The target is shikimate kinase from Gemmatimonadota: MIPAPERIVLVGLSGAGKSTVGPLVCAQLDAAGEHDWGFVDLDAEIEAKAGRTIPEIFARQGEAAFRKLERAVSREVAASGRIVVATGGGWIELKDAVAEMLHRSIAVYLQVSPEVAAARISAQGGGRPLVGGPNPLEKLRELLARRERLYLQSQHTVSVDSMSPDEVASYIVALATGRTRN

The starting design is a minibinder of 92 residues: MSREELRERLERRLREIEEEVKRDVEREARRLGIRGVEVSVRAYLNSSGEIFIFVKLRSRRKGRTGIHYFFLDRDRRRLRRRLRRFAEALSR

Structure prediction before any mutation:
Amino acid sequence: MIPAPERIVLVGLSGAGKSTVGPLVCAQLDAAGEHDWGFVDLDAEIEAKAGRTIPEIFARQGEAAFRKLERAVSREVAASGRIVVATGGGWIELKDAVAEMLHRSIAVYLQVSPEVAAARISAQGGGRPLVGGPNPLEKLRELLARRERLYLQSQHTVSVDSMSPDEVASYIVALATGRTRN
Amino acid sequence: MSREELRERLERRLREIEEEVKRDVEREARRLGIRGVEVSVRAYLNSSGEIFIFVKLRSRRKGRTGIHYFFLDRDRRRLRRRLRRFAEALSR
């Protein structure tokens, strides 16, 4: 018997749509009769725990302090079941936190091109310290080059450049329930 | 109105909804006699204009950590059921 996953974990660059897709996954699971699922955005939880925005954490306490909070929040969420988790783009580099979170989880890499990611981040008005500044596209290319091998260790990859958020969510729901259309 | 002003206005509306729902959940917990629970609420807007609401319940009790995240629709029976399940988990 293969038990249902305890978590659905979304990874990928900032701008991949993780926080847009995650709530849709939960809503679609609910419509399909899976009523026990929740959603958490790790970055939002970090801000709530810190009482500051992520840019403020970086400016006042530095990246190391942010990563310490990220680990702590990640561990707290990893103890939860039936939850869709949107992770920050750099979370995948925290090997201990990743291993703990992915136990009994489905990991899904939302693969976005840096060009699409940059456009989405610009429309959102910033707020991502590692991709802020005058050249977000070049920074996103750099981050992808460093991180993509880690993202690709996920059980599933979905190329999202040409998919609507609802289409991405439907695909993820099919993975989680073992129900594929084909 | 600029796109930035519209976005800020919309975000303010979502925060207002979050506070309203938080108060509703807290009121329902009180009606059920559930104590020692911290409630957080987040609202998300999709591209079709639908608002999705997620609730986080956290125990304030020493040594008993219970955190439940759930999707909240308009069905109050599911809200009561989730609050009772959370309270029962804390009693163990």

The binder lays a sheet of three strands across the target's strand from Gly38 to Asp41 and the helices beside it. One target helix presents Pro23, Leu24, Cys26, Ala27 and Asp30, and more acidic groups sit at Asp36, Glu45 and Glu76. All structures here, and all verdicts on binding, come from computation rather than measurement. Each design is made from the best one so far, the baseline, and compared with it.

The first design changes the binder's Arg42 to Pro, Phe52 to Leu and Phe71 to Val. Arg42 forms a salt bridge with target Glu45 and a hydrogen bond to Ala44's backbone. Phe52 rests on target Leu24 and Ala27, while Phe71 meets target Asp30 and pairs backbones with Trp37. This design comes out far behind in the prediction, with no reliable bound arrangement. Proline may disrupt the first strand, but the three effects cannot be separated.

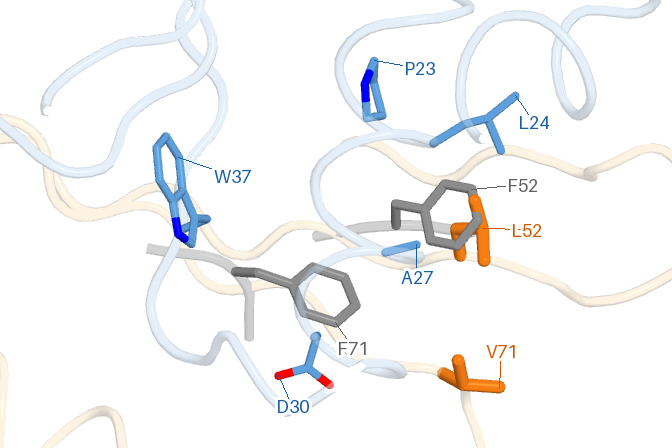
Phe52 to Leu and Phe71 to Val, with old side chains gray, new ones orange, and target Pro23, Leu24, Ala27, Asp30 and Trp37 blue. Here and below, any dashes link polar atoms that lie close in one sampled model; some don't hold up in repeat predictions, and the text doesn't count them.

Arg42 to Met and Phe71 to Gln revisit the contacts with target Glu45 and Asp30. The result is expected to be a much weaker binder, and its placement is uncertain. Losing the positive charge, the aromatic ring or both could be responsible.

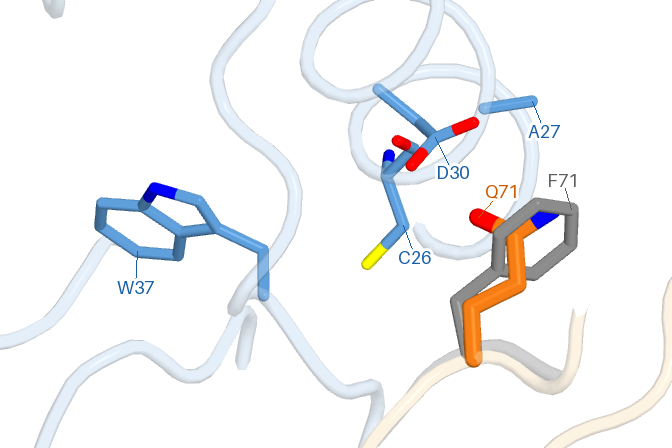
Phe71 to Gln beside target Cys26, Ala27, Asp30 and Trp37.

Next come Phe54 to Ala and Tyr69 to Phe. On the binder's second strand, Phe54 covers target Pro23, Cys26, Gly38 and Phe39, and on the third, Tyr69 lies against target Val40, Ser80 and Ile83. The pair is expected to hurt badly, and no convincing complex emerges. Removing a whole ring seems more disruptive than removing a hydroxyl, though neither is tested alone.

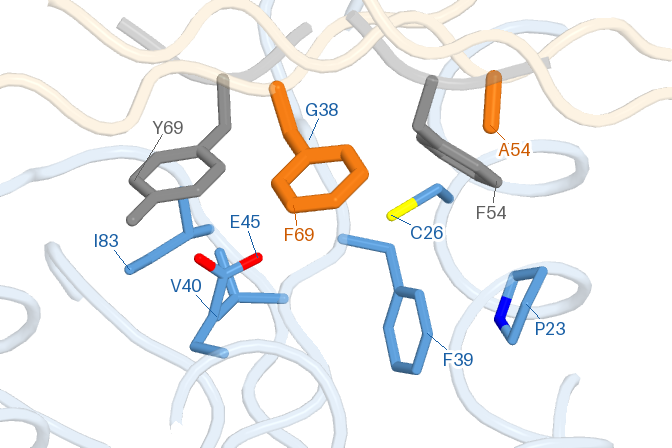
Phe54 to Ala and Tyr69 to Phe among target residues including Pro23, Phe39, Val40 and Ile83.

Another design combines Asn46 to Ala with Phe71 to Tyr. Asn46, on the first strand, only grazes target Leu24, while Phe71 sits against target Asp30. The prediction puts this design ahead, and it becomes the baseline. Ala46 still just brushes Leu24, and Tyr71 keeps both the Asp30 contact and the backbone bond to target Trp37, so the contacts do not explain the gain.

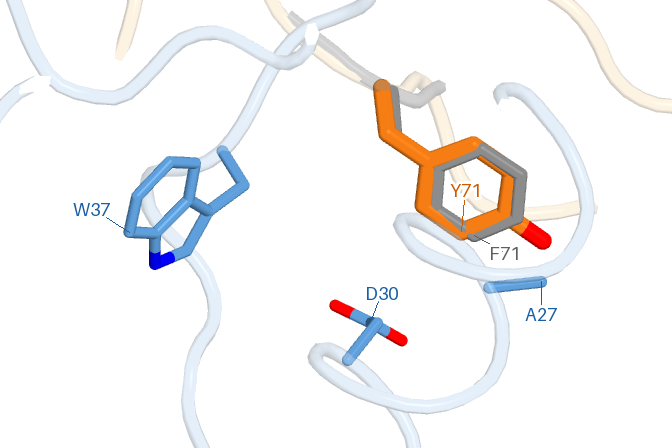
Phe71 to Tyr with target Ala27, Asp30 and Trp37.

Tyr71 to Phe takes the hydroxyl back off the ring beside target Asp30. Predicted binding is about the same, and the baseline keeps Tyr71. Phenylalanine makes the same contacts and also reaches target Ala27. Either ring seems to serve, which points to Ala46 as the likelier source of the previous gain.

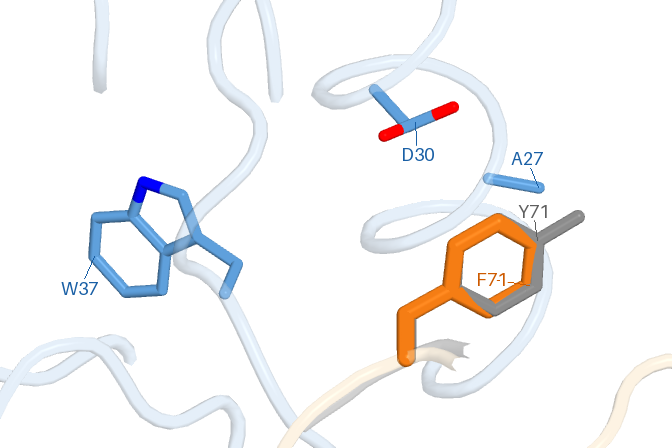
Tyr71 to Phe with target Ala27, Asp30 and Trp37.

Phe52 to Leu now appears alone, at a second-strand position that touches target Pro23, Leu24 and Ala27 in the baseline. It is expected to help and is carried forward. Leucine keeps those contacts, while binder Ser47 gains a hydrogen bond to target Asp166 and Tyr71 settles against Ala27. A smaller hydrophobic side chain may let the sheet fit this helix more closely.

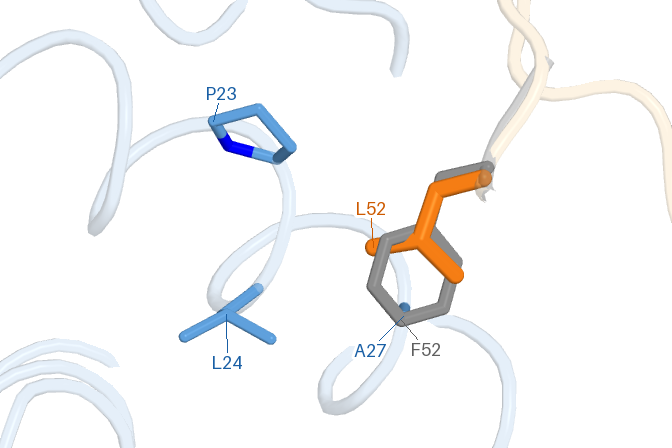
Phe52 to Leu against target Pro23, Leu24 and Ala27.

His68 to Met alters a third-strand residue with no lasting target contact. The design falls far behind in the prediction and cannot be placed reliably on the target. Interface contacts offer no explanation. Because strand side chains alternate sides, His68 probably faces the binder's own helices and may support the fold.

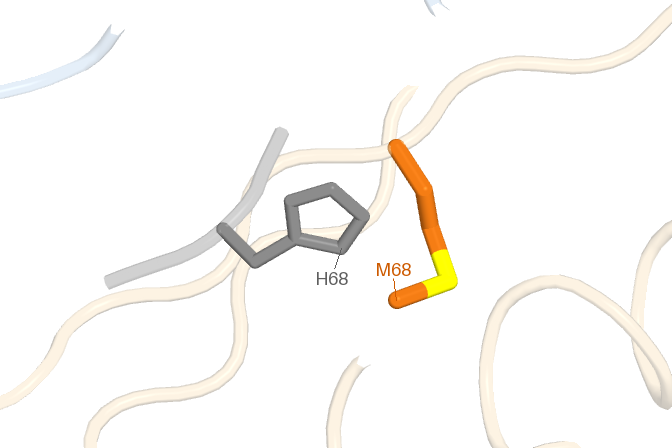
His68 to Met overlaid on the baseline's pose, with no target residue near enough to draw.

Lys56 to Ile, Ile67 to Arg and Arg82 to Leu arrive together. Lys56 pairs with target Glu45, Ile67 leans on target Glu76, and Arg82, in the binder's second helix, engages target Asp36 and the His35 backbone. Much weaker binding is expected, with no well-defined complex. Removing two salt bridges to an acidic surface is a plausible cause, although Arg67 could contribute.

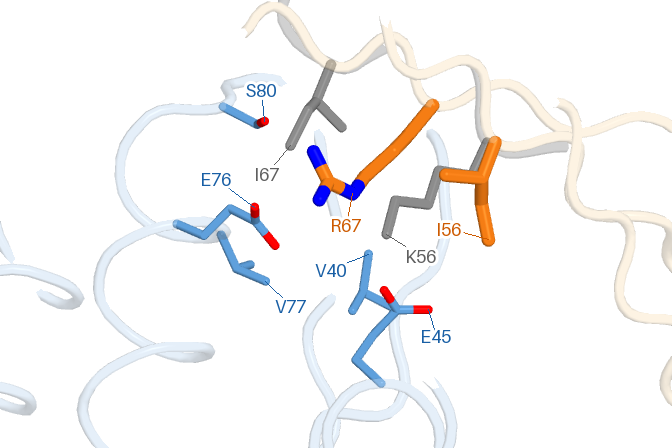
Lys56 to Ile and Ile67 to Arg overlaid on the baseline's pose, near target Val40, Glu45, Glu76, Val77 and Ser80.

The next mutations are Tyr44 to Leu and Ile67 to Pro. Tyr44, on the first strand, rests on target Pro23 and Phe39, and Ile67 on target Glu76. This design comes out behind in the prediction. Both replacements keep those contacts, and Pro67 adds a backbone hydrogen bond to target Ser80. However, binder Arg42 loses its bond to target Ala44, and Phe54 loses touch with target Gly38, suggesting a shift in how the sheet sits.

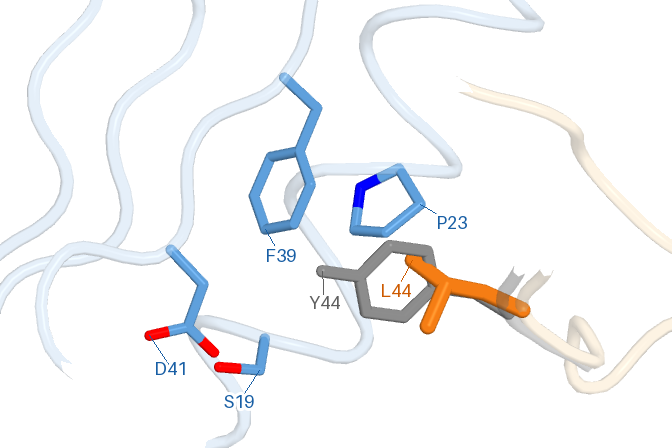
Tyr44 to Leu near target Ser19, Pro23, Phe39 and Asp41.

Phe54 to Trp, Ile67 to Gln and Arg78 to His span the interface. Phe54 covers the patch around target Gly38, Ile67 meets target Glu76, and Arg78 makes a salt bridge to target Asp30 and a hydrogen bond to His35. The combination is expected to hurt greatly, and the binder's position is left unresolved. Tryptophan may be too bulky, or the shorter, mostly neutral histidine may fail to replace arginine.

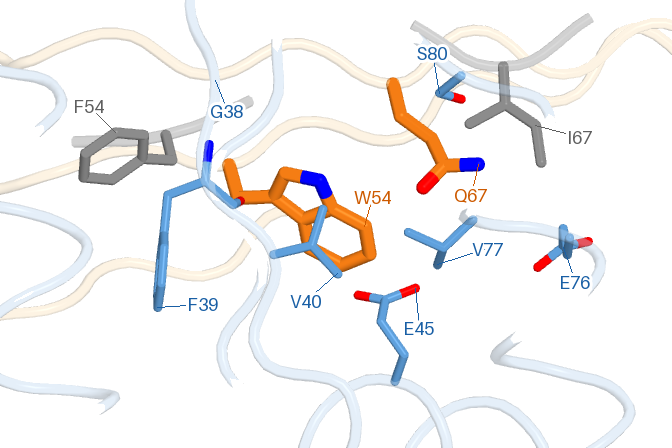
Phe54 to Trp and Ile67 to Gln overlaid on the baseline's pose, with target residues including Gly38, Phe39, Glu76 and Ser80.

Tyr44 to Val changes only the ring lying on target Pro23 and Phe39. The design is expected to be a weaker binder. Valine reaches Pro23 but not Phe39. Although binder Arg82 gains packing against target Asp36, Arg42 loses its bond to target Ala44, and Leu52 and Phe54 part from target Leu24 and Gly38, respectively. The resemblance to the Leu44 design suggests that tyrosine helps seat its neighbours.

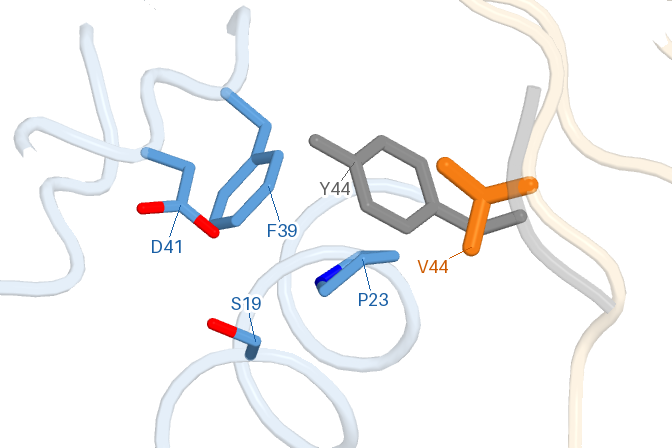
Tyr44 to Val near target Ser19, Pro23, Phe39 and Asp41.

Ile67 to Asn puts a polar group where isoleucine leans on target Glu76. The prediction is essentially level, so Ile67 stays. Asparagine forms a hydrogen bond to the same glutamate, which may make up for the lost packing.

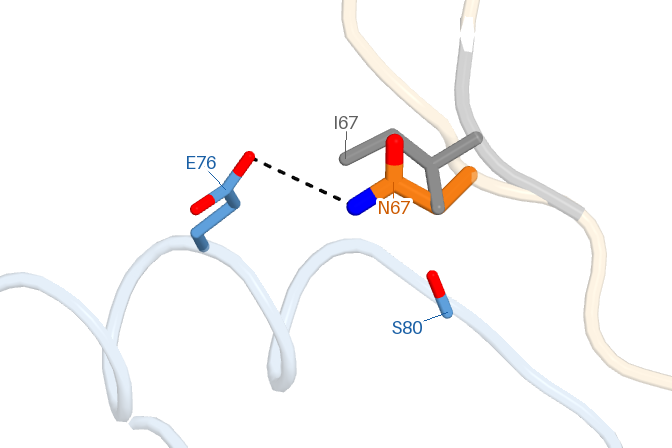
Ile67 to Asn beside target Glu76 and Ser80.

Phe54 to His swaps the ring over target Pro23, Cys26, Gly38 and Phe39 for a smaller, polar one. It lands far behind in the prediction, without a trustworthy binding position. This largely nonpolar patch probably offers little to repay burying histidine's nitrogens.

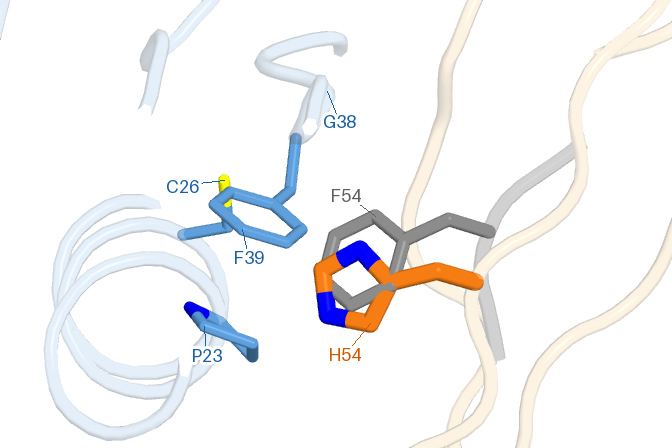
Phe54 to His with target Pro23, Cys26, Gly38 and Phe39.

Arg7 to Asn is paired with Phe54 to Leu. Arg7, in the binder's first helix, only skims target Ala123 and Gln124, whereas Phe54 lies over target Gly38 and its neighbours. A far weaker binder is expected, and no dependable complex forms in the model. Leucine is the likelier culprit, since it lacks the ring's flat face, but its effect is not isolated.

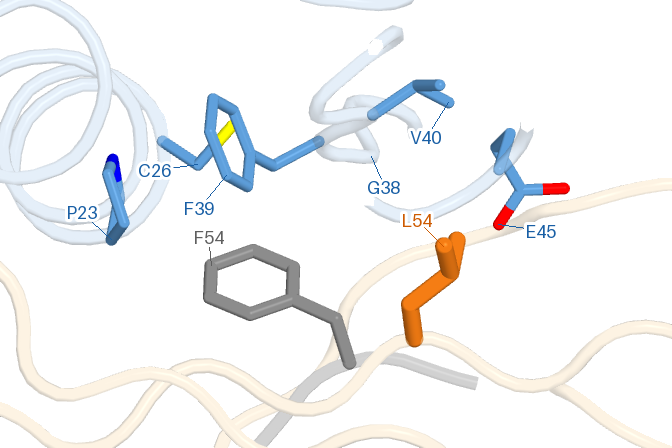
Phe54 to Leu overlaid on the baseline's pose, with target residues including Pro23, Cys26, Gly38 and Phe39.

The following design changes Lys56 to Asp and Tyr69 to Leu. Lys56 forms a salt bridge with target Glu45, and Tyr69 covers target Val40, Ser80 and Ile83. The design comes out far behind in the prediction, with no settled placement. Repulsion between the new aspartate and target Glu45, loss of the ring or both may be responsible.

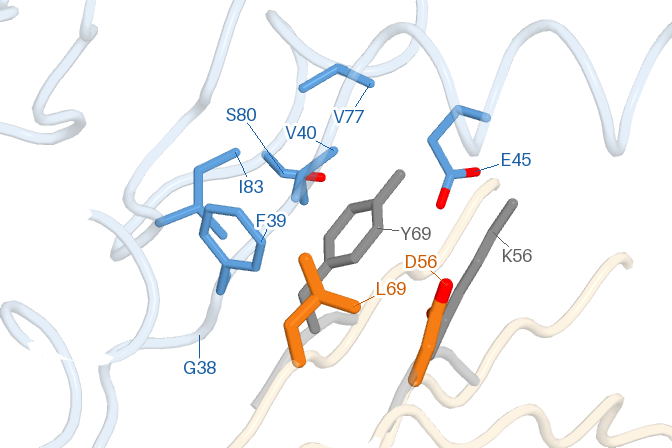
Lys56 to Asp and Tyr69 to Leu among target residues including Val40, Glu45, Ser80 and Ile83.

Phe54 to Val places a short, branched side chain where the ring covers target Pro23, Cys26, Gly38 and Phe39. On its own it is expected to hurt severely, again leaving the docking uncertain. Valine is hydrophobic and suits strands, so size and shape apparently matter too. Target Gly38 has no side chain, leaving room that a phenyl ring may fill and valine may not.

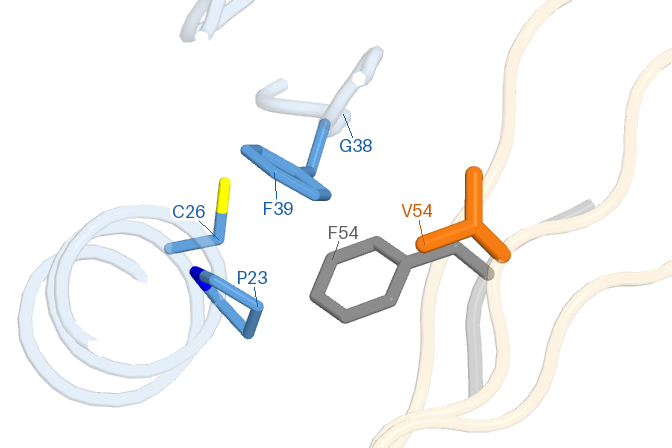
Phe54 to Val overlaid on the baseline's pose, with target Pro23, Cys26, Gly38 and Phe39.

Ala89 to Glu adds a charge near the end of the binder's second helix, where alanine makes no regular target contact. The design comes out ahead in the prediction and becomes the baseline. Glu89 makes no steady contact either, and binder Arg82 loses its bond to target His35, so the interface does not explain the gain. Glutamate might stabilize this arginine-rich helix.

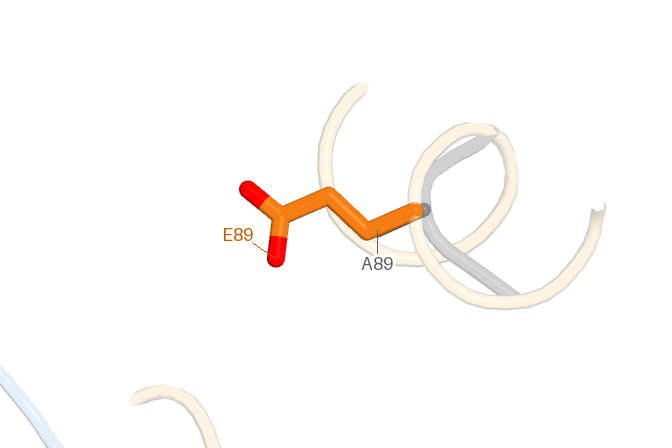
Ala89 to Glu, with no target residue close enough to show.

Glu19 to Arg, Leu45 to Ala and Gly66 to His change the binder's first helix, first strand and third strand. None of the old residues consistently touches the target. Together the mutations are expected to give a stronger binder, and all are kept. The new residues also lack steady contacts, and binder Arg58 loses its salt bridge to target Glu76. An effect on the binder's own fold is possible, but no single mutation can be credited.

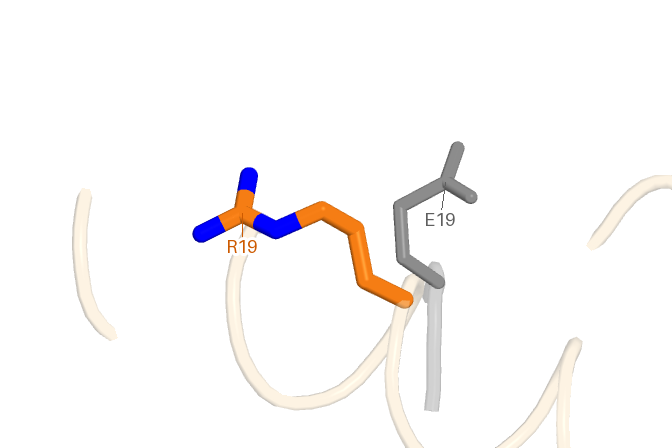
Glu19 to Arg, with no target residue within drawing range.

That design is the best overall, far ahead of the start in the prediction and with a confidently modelled interface: MSREELRERLERRLREIEREVKRDVEREARRLGIRGVEVSVRAYAASSGEILIFVKLRSRRKGRTHIHYFYLDRDRRRLRRRLRRFAEELSR

It carries Glu19 to Arg, Leu45 to Ala, Asn46 to Ala, Phe52 to Leu, Gly66 to His, Phe71 to Tyr and Ala89 to Glu.

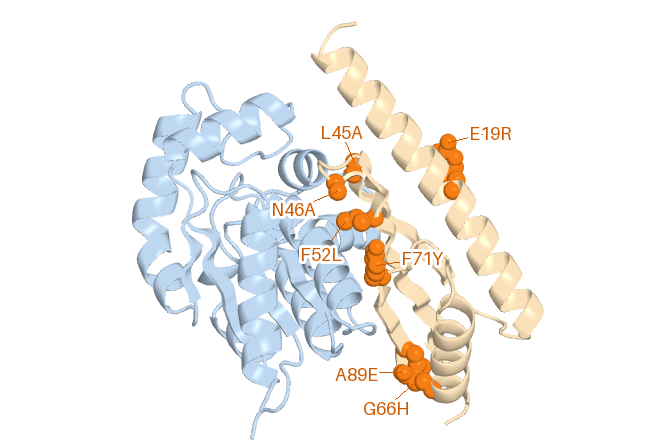
The final complex, with the target pale blue, the binder pale orange and side chains that differ from the start as orange spheres.

Against this target, the predictions favor a sheet with a hydrophobic centre and positive charges around it. The clearest preference is for binder Phe54 over target Pro23, Cys26, Gly38 and Phe39. Beside it, they favor tyrosine at binder position 44, leucine at 52, probably alanine at 46, and tyrosine or phenylalanine at 71, whose backbone pairs with target Trp37. Position 67 accepts isoleucine or asparagine. The best design also keeps Tyr69 on target Val40, Ser80 and Ile83, and salt bridges from Lys56, Arg78 and Arg85 to target Glu45, Asp30 and Asp36, respectively, though none of these is tested alone. The predictions argue against replacing Phe54, shrinking Tyr44 and, more tentatively, removing those positive charges. They also favor keeping binder His68, even though it makes no steady contact with the target.